The target is a DUF2267 domain-containing protein from Streptomyces, and the sequence here may be just one domain of it. Its site consists of two loops and the helices beside them, offering exposed backbone, small nonpolar patches and charges of both signs.

Target sequence: MRQKALAEEARVQAAKLAKVADAVRGALKKAAREQSTSSWATLRRRLGSALPRLSADEQIEVLYQVDRNTSPDEPLLSTLLPVNDPGIAPAFRKAAARLGVDLPDDPGDLRDALDADVQRLHDLWRHR

Starting minibinder, 63 residues: SPAADRALEASLKRQIKETIAQWSAIRKSGDESPASIARMAQLRRILRELNTQLRILKRRMAQ

A model of the two together, with the target as the first chain:
């Protein structure tokens, strides 16, 4: 009985986080088309109840789900966040690792990699 | 040698195409098991390394 209840709770939470990830992905696509970047605070403001308060682990899961279907030849859409929001960088690094994206340890090299990926995203989404 | 560089370039391009095809096949299957998720992540890592090698090679060939 307890294992069945825990499995149901996990399924409900996964469905909740999937809907959150859909909303976040849409907002980040819009930012990419507008040649801009975003922040977690901006996403919370724009999405309202569609982006509820999340634990650190839930935040990592949402970022993972945002990009799990991103083409392997394309930069991660979630890159639009840490370039402008250093507070999200730890969650972004963990989600990126799960996606198989290795990020530089050196802060300057990381900044350069993020800036390059933002430019690639802007170019990709400029033409739809 | 220039011939060796061209052969390596062709090999890297072929490996990139094959890696993308493997990733895409798993995505098209709809399989979301932990093993398939881990395999897709590994394929993305392989692809990133292959693209890095190709970029370095192209820079060398342009000199």
């Amino acid at each position: 009985m307890r294992q069945k209840a825990l499995a149901e709770e996990a399924r409900v939470q996964a469905a909740k986080l999937a809907k959150v990830a859909d909303a976040v992905r849409g907002a980040l696509k819009k930012a990419a088309r507008e040649q801009s970047t975003s922040s977690w605070a901006t996403l919370r403001r724009r999405l309202g109840s569609a982006l509820p308060r999340l634990s650190a682990d839930e935040q990592i899961e949402v970022l993972y789900q945002v990009d799990r279907n991103t083409s392997p030849d394309e930069p991660l859409l979630s890159t639009l966040l840490p370039v402008n929001d250093p507070g999200i960088a730890p969650a972004f690094r963990k989600a990126a690792a799960r996606l198989g994206v290795d990020l530089p340890d050196d802060p300057g090299d990381l900044r350069d990699a993020l800036d390059a990926d933002v430019q690639r995203l802007h170019d990709l989404w400029r033409h739809r | 040698s220039p011939a060796a560089d061209r052969a390596l370039e062709a090999s890297l391009k072929r490996q990139i195409k094959e890696t993308i095809a493997q990733w895409s096949a798993i995505r098209k299957s709809g399989d979301e098991s932990p093993a398939s998720i881990a395999r897709m992540a590994q394929l993305r890592r392989i692809l990133r390394e292959l693209n890095t090698q190709l970029r370095i090679l192209k820079r060398r060939m342009a000199q």

All structures and outcomes described here are computed, and none has been tested in the laboratory.

The binder starts with Ile20, Trp23 and Arg27 of its first helix, and Glu32 of its connecting loop, along the target loop from Arg68 to Asp73. From its second helix, Arg44 and Leu47 meet the target's Pro72, while Ala41 and Arg45 reach the target's Leu99 and Gly100. Each trial makes substitutions in the working design, the best binder so far, and is compared with it.

## Trial 1: Ile20 and Ala41

Changing isoleucine 20 to valine and alanine 41 to leucine is expected to reduce affinity. Ile20 rests against the target's Asp73 and Ala41 against its Leu99, but the variant cannot be placed reliably. Valine may fall short or leucine may crowd the target, and this pair cannot tell us which.

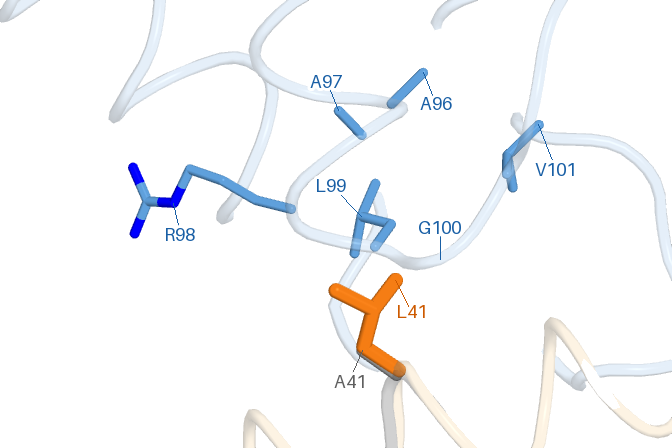
Alanine 41 to leucine, laid onto the earlier pose, with the old side chain gray, the new one orange and target residues Ala96 to Val101 blue. Dashes in these pictures mark polar contacts in a single prediction; the text counts only contacts that most of the models share.

## Trial 2: Trp23 and Glu32

Tryptophan 23 to arginine, with glutamate 32 to aspartate, is predicted to be strongly deleterious. The tryptophan ring covers the target's Asn69, Thr70 and Pro72, and Glu32 forms a salt bridge with its Arg68. No dependable complex emerges for the variant. Plausibly, arginine cannot replace the broad ring, or the shorter aspartate reaches its partner less easily.

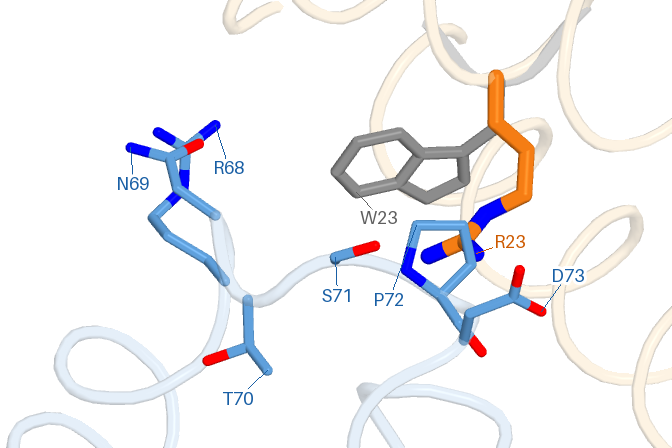
Tryptophan 23 to arginine, laid onto the earlier pose beside target residues Arg68 to Asp73.

## Trial 3: Arg44

For arginine 44 to tryptophan, the predicted effect is negative. Arg44 hydrogen bonds to the backbone of the target's Thr70 and lies against its Pro72. The new pose is uncertain, but a rigid ring with a single donor probably cannot reach the backbone as flexible arginine does. The starting binder remains the working design.

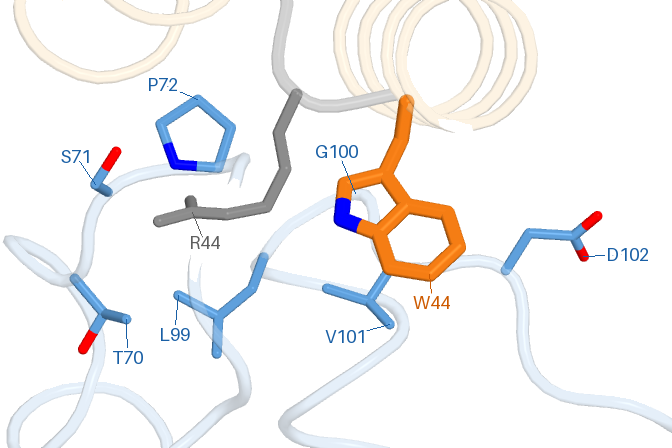
Arginine 44 to tryptophan, with target residues Thr70 to Pro72 and Leu99 to Asp102.

## Trial 4: Lys28

Lysine 28 to aspartate is expected to enhance affinity greatly, and it enters the working design. Neither side chain keeps a contact with the target from this first-helix position. Elsewhere, the binder's Arg44 gains contact with the target's Gly100. The charge reversal may act indirectly on this positively charged binder, but the contacts do not explain so large a gain.

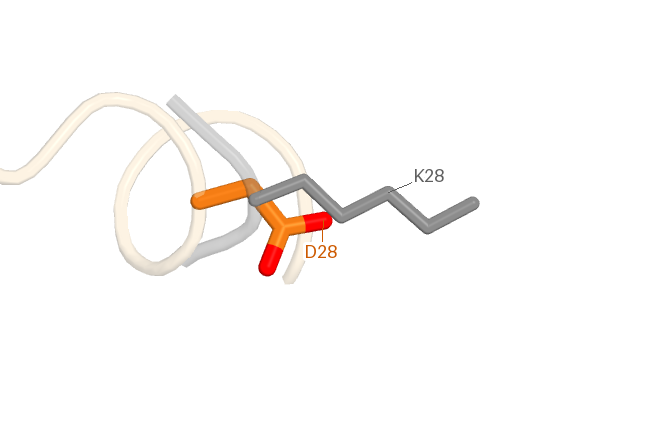
Lysine 28 to aspartate, with no target residue near enough to draw.

## Trial 5: Arg27 and Ala41

Arginine 27 to phenylalanine and alanine 41 to tryptophan together have a large negative predicted effect. The original residues touch the target's Asn69 and Leu99, respectively, whereas the variant has no trustworthy placement. Tryptophan may be too bulky for alanine's space, though phenylalanine beside a polar loop could also contribute.

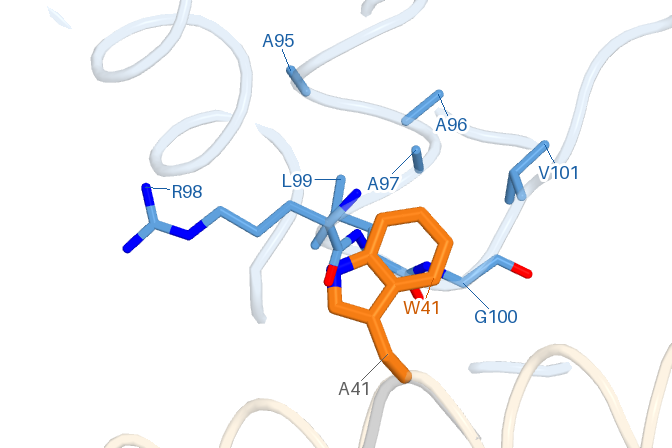
Alanine 41 to tryptophan, laid onto the earlier pose near target residues Ala95 to Val101.

## Trial 6: Ala41 and Arg45

Alanine 41 to histidine, with arginine 45 to glutamate, is expected to reduce affinity sharply. Arg45 now hydrogen bonds to the target's Ala97 backbone, lies against its Gly100 and forms a salt bridge with its Asp102. Glutamate keeps none of these and may be repelled by Asp102. His41 leaves the target's Leu99 for Gly100 and Asp102, and the pose shifts, with the binder's Trp23 trading the target's Asn69 and Thr70 for Leu99.

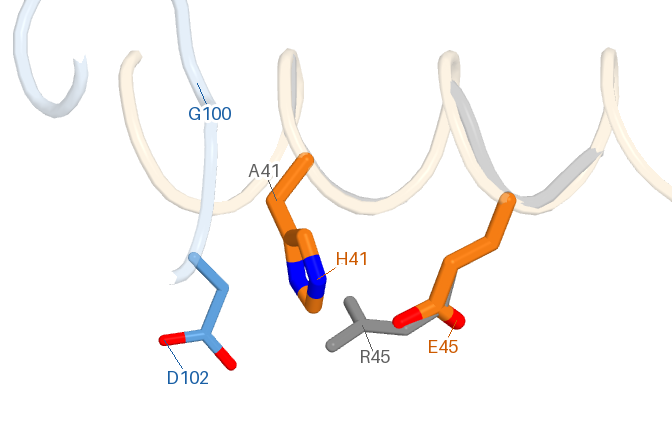
Alanine 41 to histidine and arginine 45 to glutamate near target Gly100 and Asp102, with the old binder laid onto the new pose.

## Trial 7: Ala41

Alanine 41 to serine is predicted to be neutral and is not kept. Serine exchanges the target's Leu99 for Gly100 and hydrogen bonds to its Asp102. The pose shifts, and the binder's Trp23 changes partners just as in trial 6. That rearrangement therefore seems tolerable, which points to the histidine or the glutamate itself as the earlier problem.

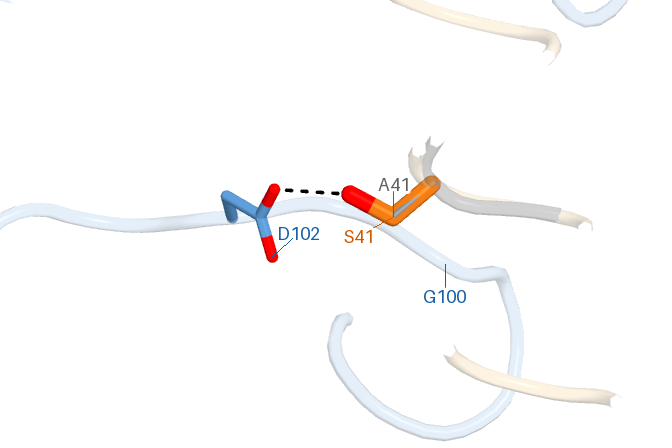
Alanine 41 to serine near target Gly100 and Asp102, with the old binder laid onto the new pose.

## Trial 8: Arg48

Arginine 48 to asparagine leaves predicted affinity about the same. From the second helix, Arg48 only grazes the target's Gly100 and Val101, and asparagine makes no lasting contact. There appears to be little to lose, and the working design retains arginine.

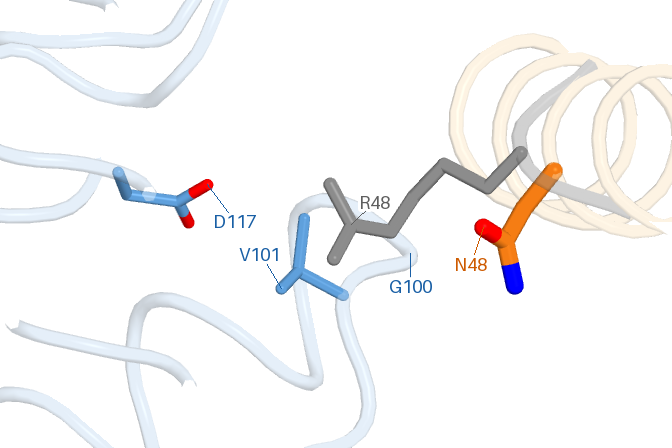
Arginine 48 to asparagine, with target Gly100, Val101 and Asp117.

## Trial 9: Ala41 and Arg45

The predicted effect of alanine 41 to phenylalanine plus arginine 45 to tyrosine is strongly negative. The variant's position on the target is unresolved. Tyrosine cannot supply Arg45's salt bridge to the target's Asp102, and phenylalanine may crowd the target's Leu99, so either could be responsible.

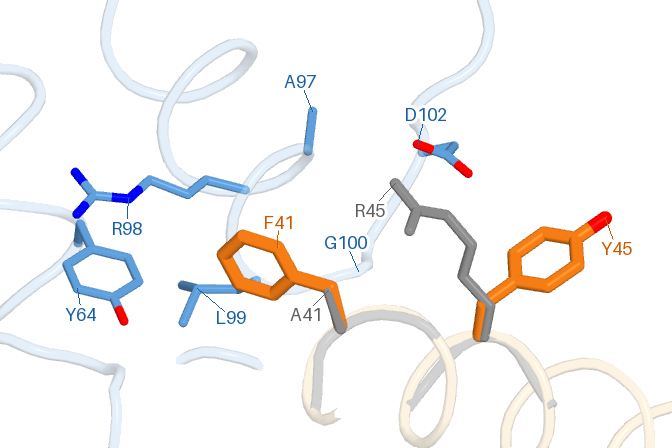
Alanine 41 to phenylalanine and arginine 45 to tyrosine, laid onto the earlier pose near target Tyr64, Ala97 to Gly100 and Asp102.

## Trial 10: Arg27

On its own, arginine 27 to glutamate is predicted to be deleterious. Arginine lies against the target's Asn69, which glutamate scarcely reaches. An acid might seem attractive with the target's Arg68 nearby, but no salt bridge appears. The weaker contact or a negative charge next to the binder's own Asp28 may account for the loss.

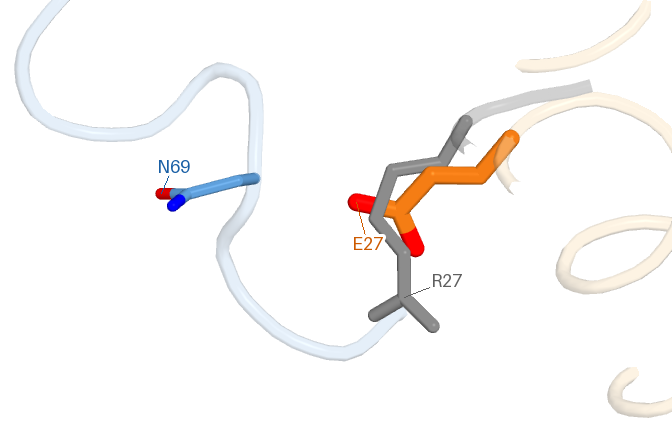
Arginine 27 to glutamate beside target Asn69.

## Trial 11: Arg27 and Ile37

Arginine 27 to asparagine and isoleucine 37 to leucine are together predicted to be beneficial, and both join the working design. Previously, Arg27 meets the target's Asn69, and Ile37, on the second helix, meets its Tyr64. Afterwards, each new residue only brushes the same partner and the target's Arg68. These lighter contacts do not explain the gain, and neither substitution can take the credit alone. They do suggest that glutamate's trouble in trial 10 is more its charge than its reach.

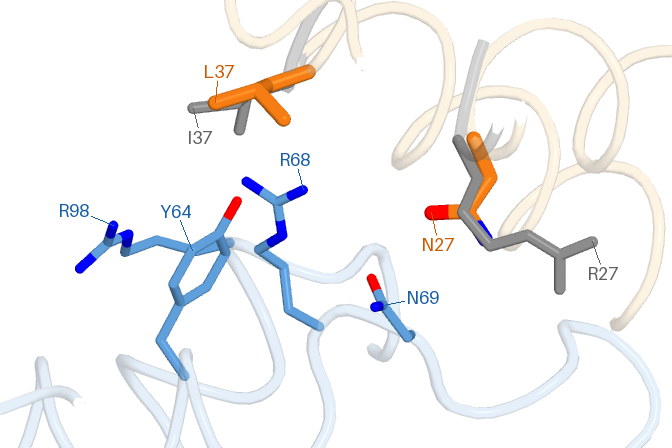
Isoleucine 37 to leucine and arginine 27 to asparagine, with target Tyr64, Arg68, Asn69 and Arg98.

## Trial 12: Ala3 and Ile56

Alanine 3 to proline, with isoleucine 56 to alanine, is expected to make little difference to affinity. These positions lie toward the two ends of the binder chain and hold no contact with the target before or after. The pair is not adopted.

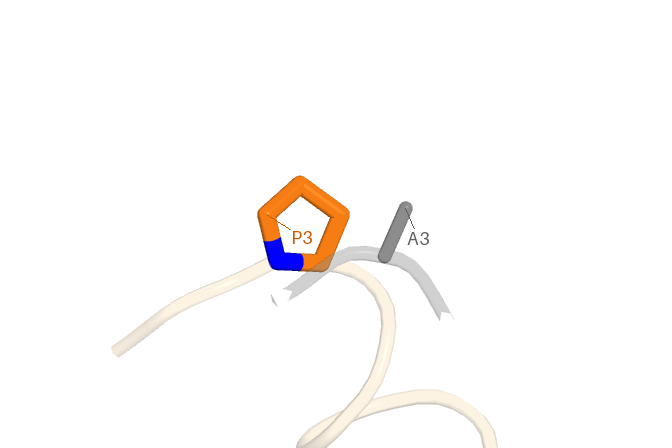
Alanine 3 to proline, with no target residue close enough to show.

## Trial 13: Pro2

Proline 2 to leucine has a neutral predicted effect, so proline stays. Neither residue engages the target from the start of the first helix. The salt bridge between the binder's Glu32 and the target's Arg68 disappears, hinting that it is dispensable.

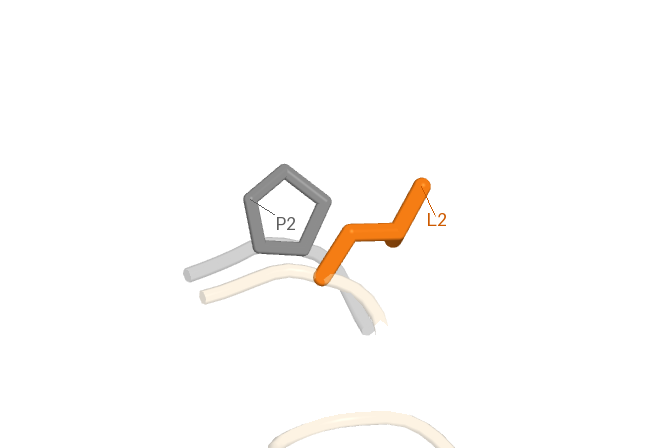
Proline 2 to leucine, with no target residue within drawing range.

## Trial 14: Arg48

Arginine 48 to asparagine, made in the current working design, is again predicted to be neutral and is not kept. This time Arg48 contacts the target's Val101 and forms a salt bridge with its Asp117, and asparagine loses both. The contacts do not explain this tolerance, although surface salt bridges often add little because water competes for the charges.

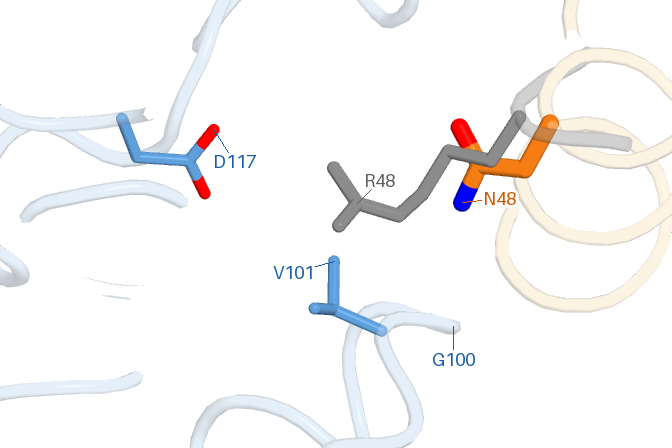
Arginine 48 to asparagine near target Gly100, Val101 and Asp117.

## Trial 15: Ile20 and Arg45

Combining isoleucine 20 to valine with arginine 45 to tyrosine is expected to reduce affinity greatly. No reliable pose results. Valine shortens the side chain resting on the target's Asp73, and tyrosine removes the charged group that engages the target's Ala97 backbone and Asp102. Each has appeared in another unfavorable pair, but neither has been tried alone.

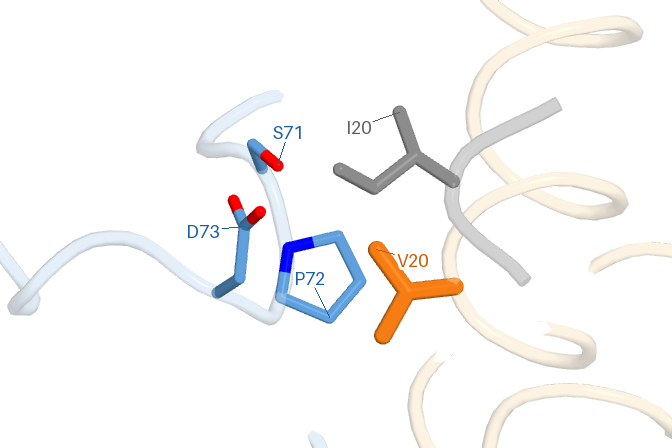
Isoleucine 20 to valine, with target Ser71, Pro72 and Asp73.

## Trial 16: Leu47 and Arg48

With leucine 47 to aspartate and arginine 48 to lysine, predicted affinity is essentially unchanged, and neither is retained. Leu47 touches the target's Pro72 and Asp73, while aspartate keeps only Pro72. Lysine gives up the target's Val101 and Asp117 for a faint contact with Asp102, and the binder's Ala41 loses the target's Leu99. Neither original side chain appears essential.

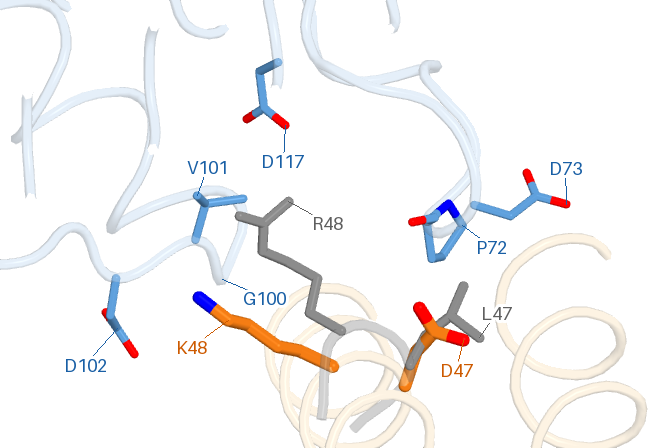
Leucine 47 to aspartate and arginine 48 to lysine, with target Pro72, Asp73, Gly100 to Asp102 and Asp117.

## Trial 17: Arg44

Arginine 44 to tyrosine is predicted to be highly deleterious. In the working design, Arg44 hydrogen bonds to the target backbone at Thr70, Ser71 and Leu99 and nestles against Pro72 and Gly100, linking both sides of the site. The tyrosine variant cannot be positioned with confidence. As with tryptophan, an aromatic ring probably cannot reproduce arginine's spread of hydrogen bond donors.

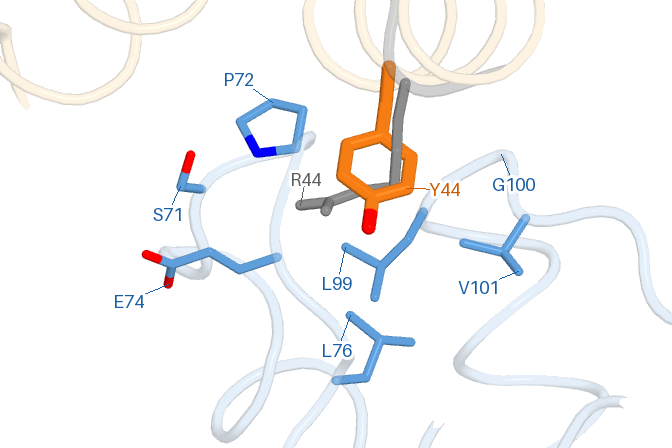
Arginine 44 to tyrosine among target residues including Ser71, Pro72, Leu99 and Gly100.

## Trial 18: Leu47 and Ile56

For leucine 47 to alanine and isoleucine 56 to alanine, the predicted effect is positive, and both are kept. Ala47 holds on to the target's Pro72 but lets go of Asp73, while position 56 still makes no lasting contact. The binder's Ile20 gains the target's Pro72, and the binder's Arg55 now meets the target's Arg120. A small, uncharged residue at 47 may let the helices settle against the target. Since Ala56 belongs to a neutral pair in trial 12, Ala47 is the likelier cause, though no variant isolates it.

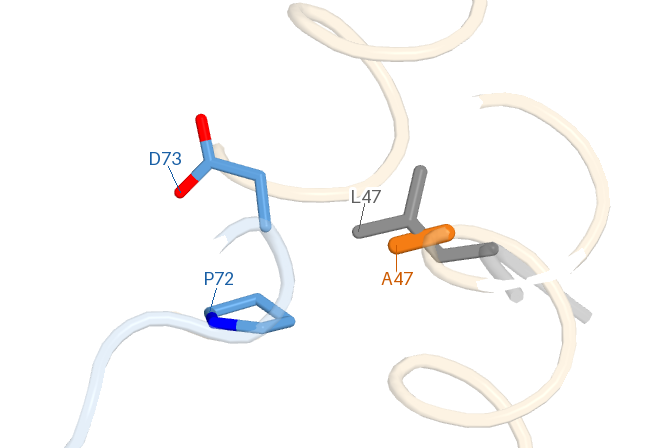
Leucine 47 to alanine beside target Pro72 and Asp73.

## What the predictions favor

The best design overall comes from trial 18: SPAADRALEASLKRQIKETIAQWSAINDSGDESPASLARMAQLRRIARELNTQLRALKRRMAQ

It carries Asn27, Asp28, Leu37, Ala47 and Ala56. Together these substitutions are expected to enhance affinity greatly over the start, and the interface is modelled with confidence.

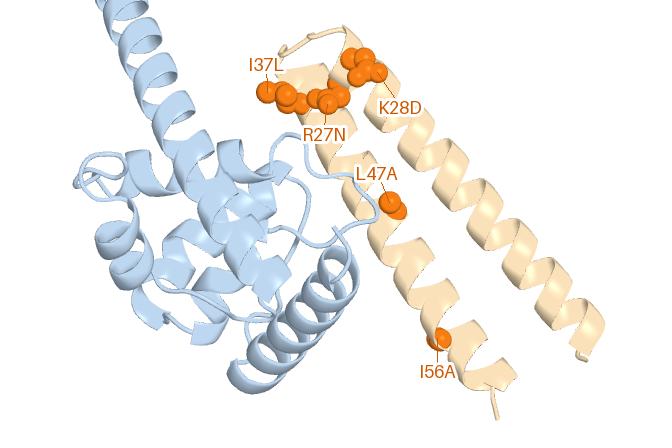
The whole final complex, with the target pale blue, the binder pale orange and side chains that differ from the start as orange spheres.

Above all, the predictions favor arginine at binder position 44, where it bonds to target backbone on both sides of the site. They also favor Arg45 facing the target's Ala97 and Asp102, and the broad Trp23 and nonpolar Ile20 around the target's Pro72, although the evidence for these three comes from paired substitutions.

Around this core, small side chains suit the binder: alanine or serine at 41, and alanine at 47. Asparagine at 27, which ends up hydrogen bonded to the target's Asn69, is favored in company with Leu37. Aspartate at 28 is strongly preferred to lysine despite having no direct contact, whereas the salt bridges from the binder's Glu32 and Arg48 appear optional.

The predictions argue against aromatic residues at 44 and glutamate at 27. With less certainty, they also discourage bulky residues at 41, shortening Ile20, and replacing Trp23 or Arg45.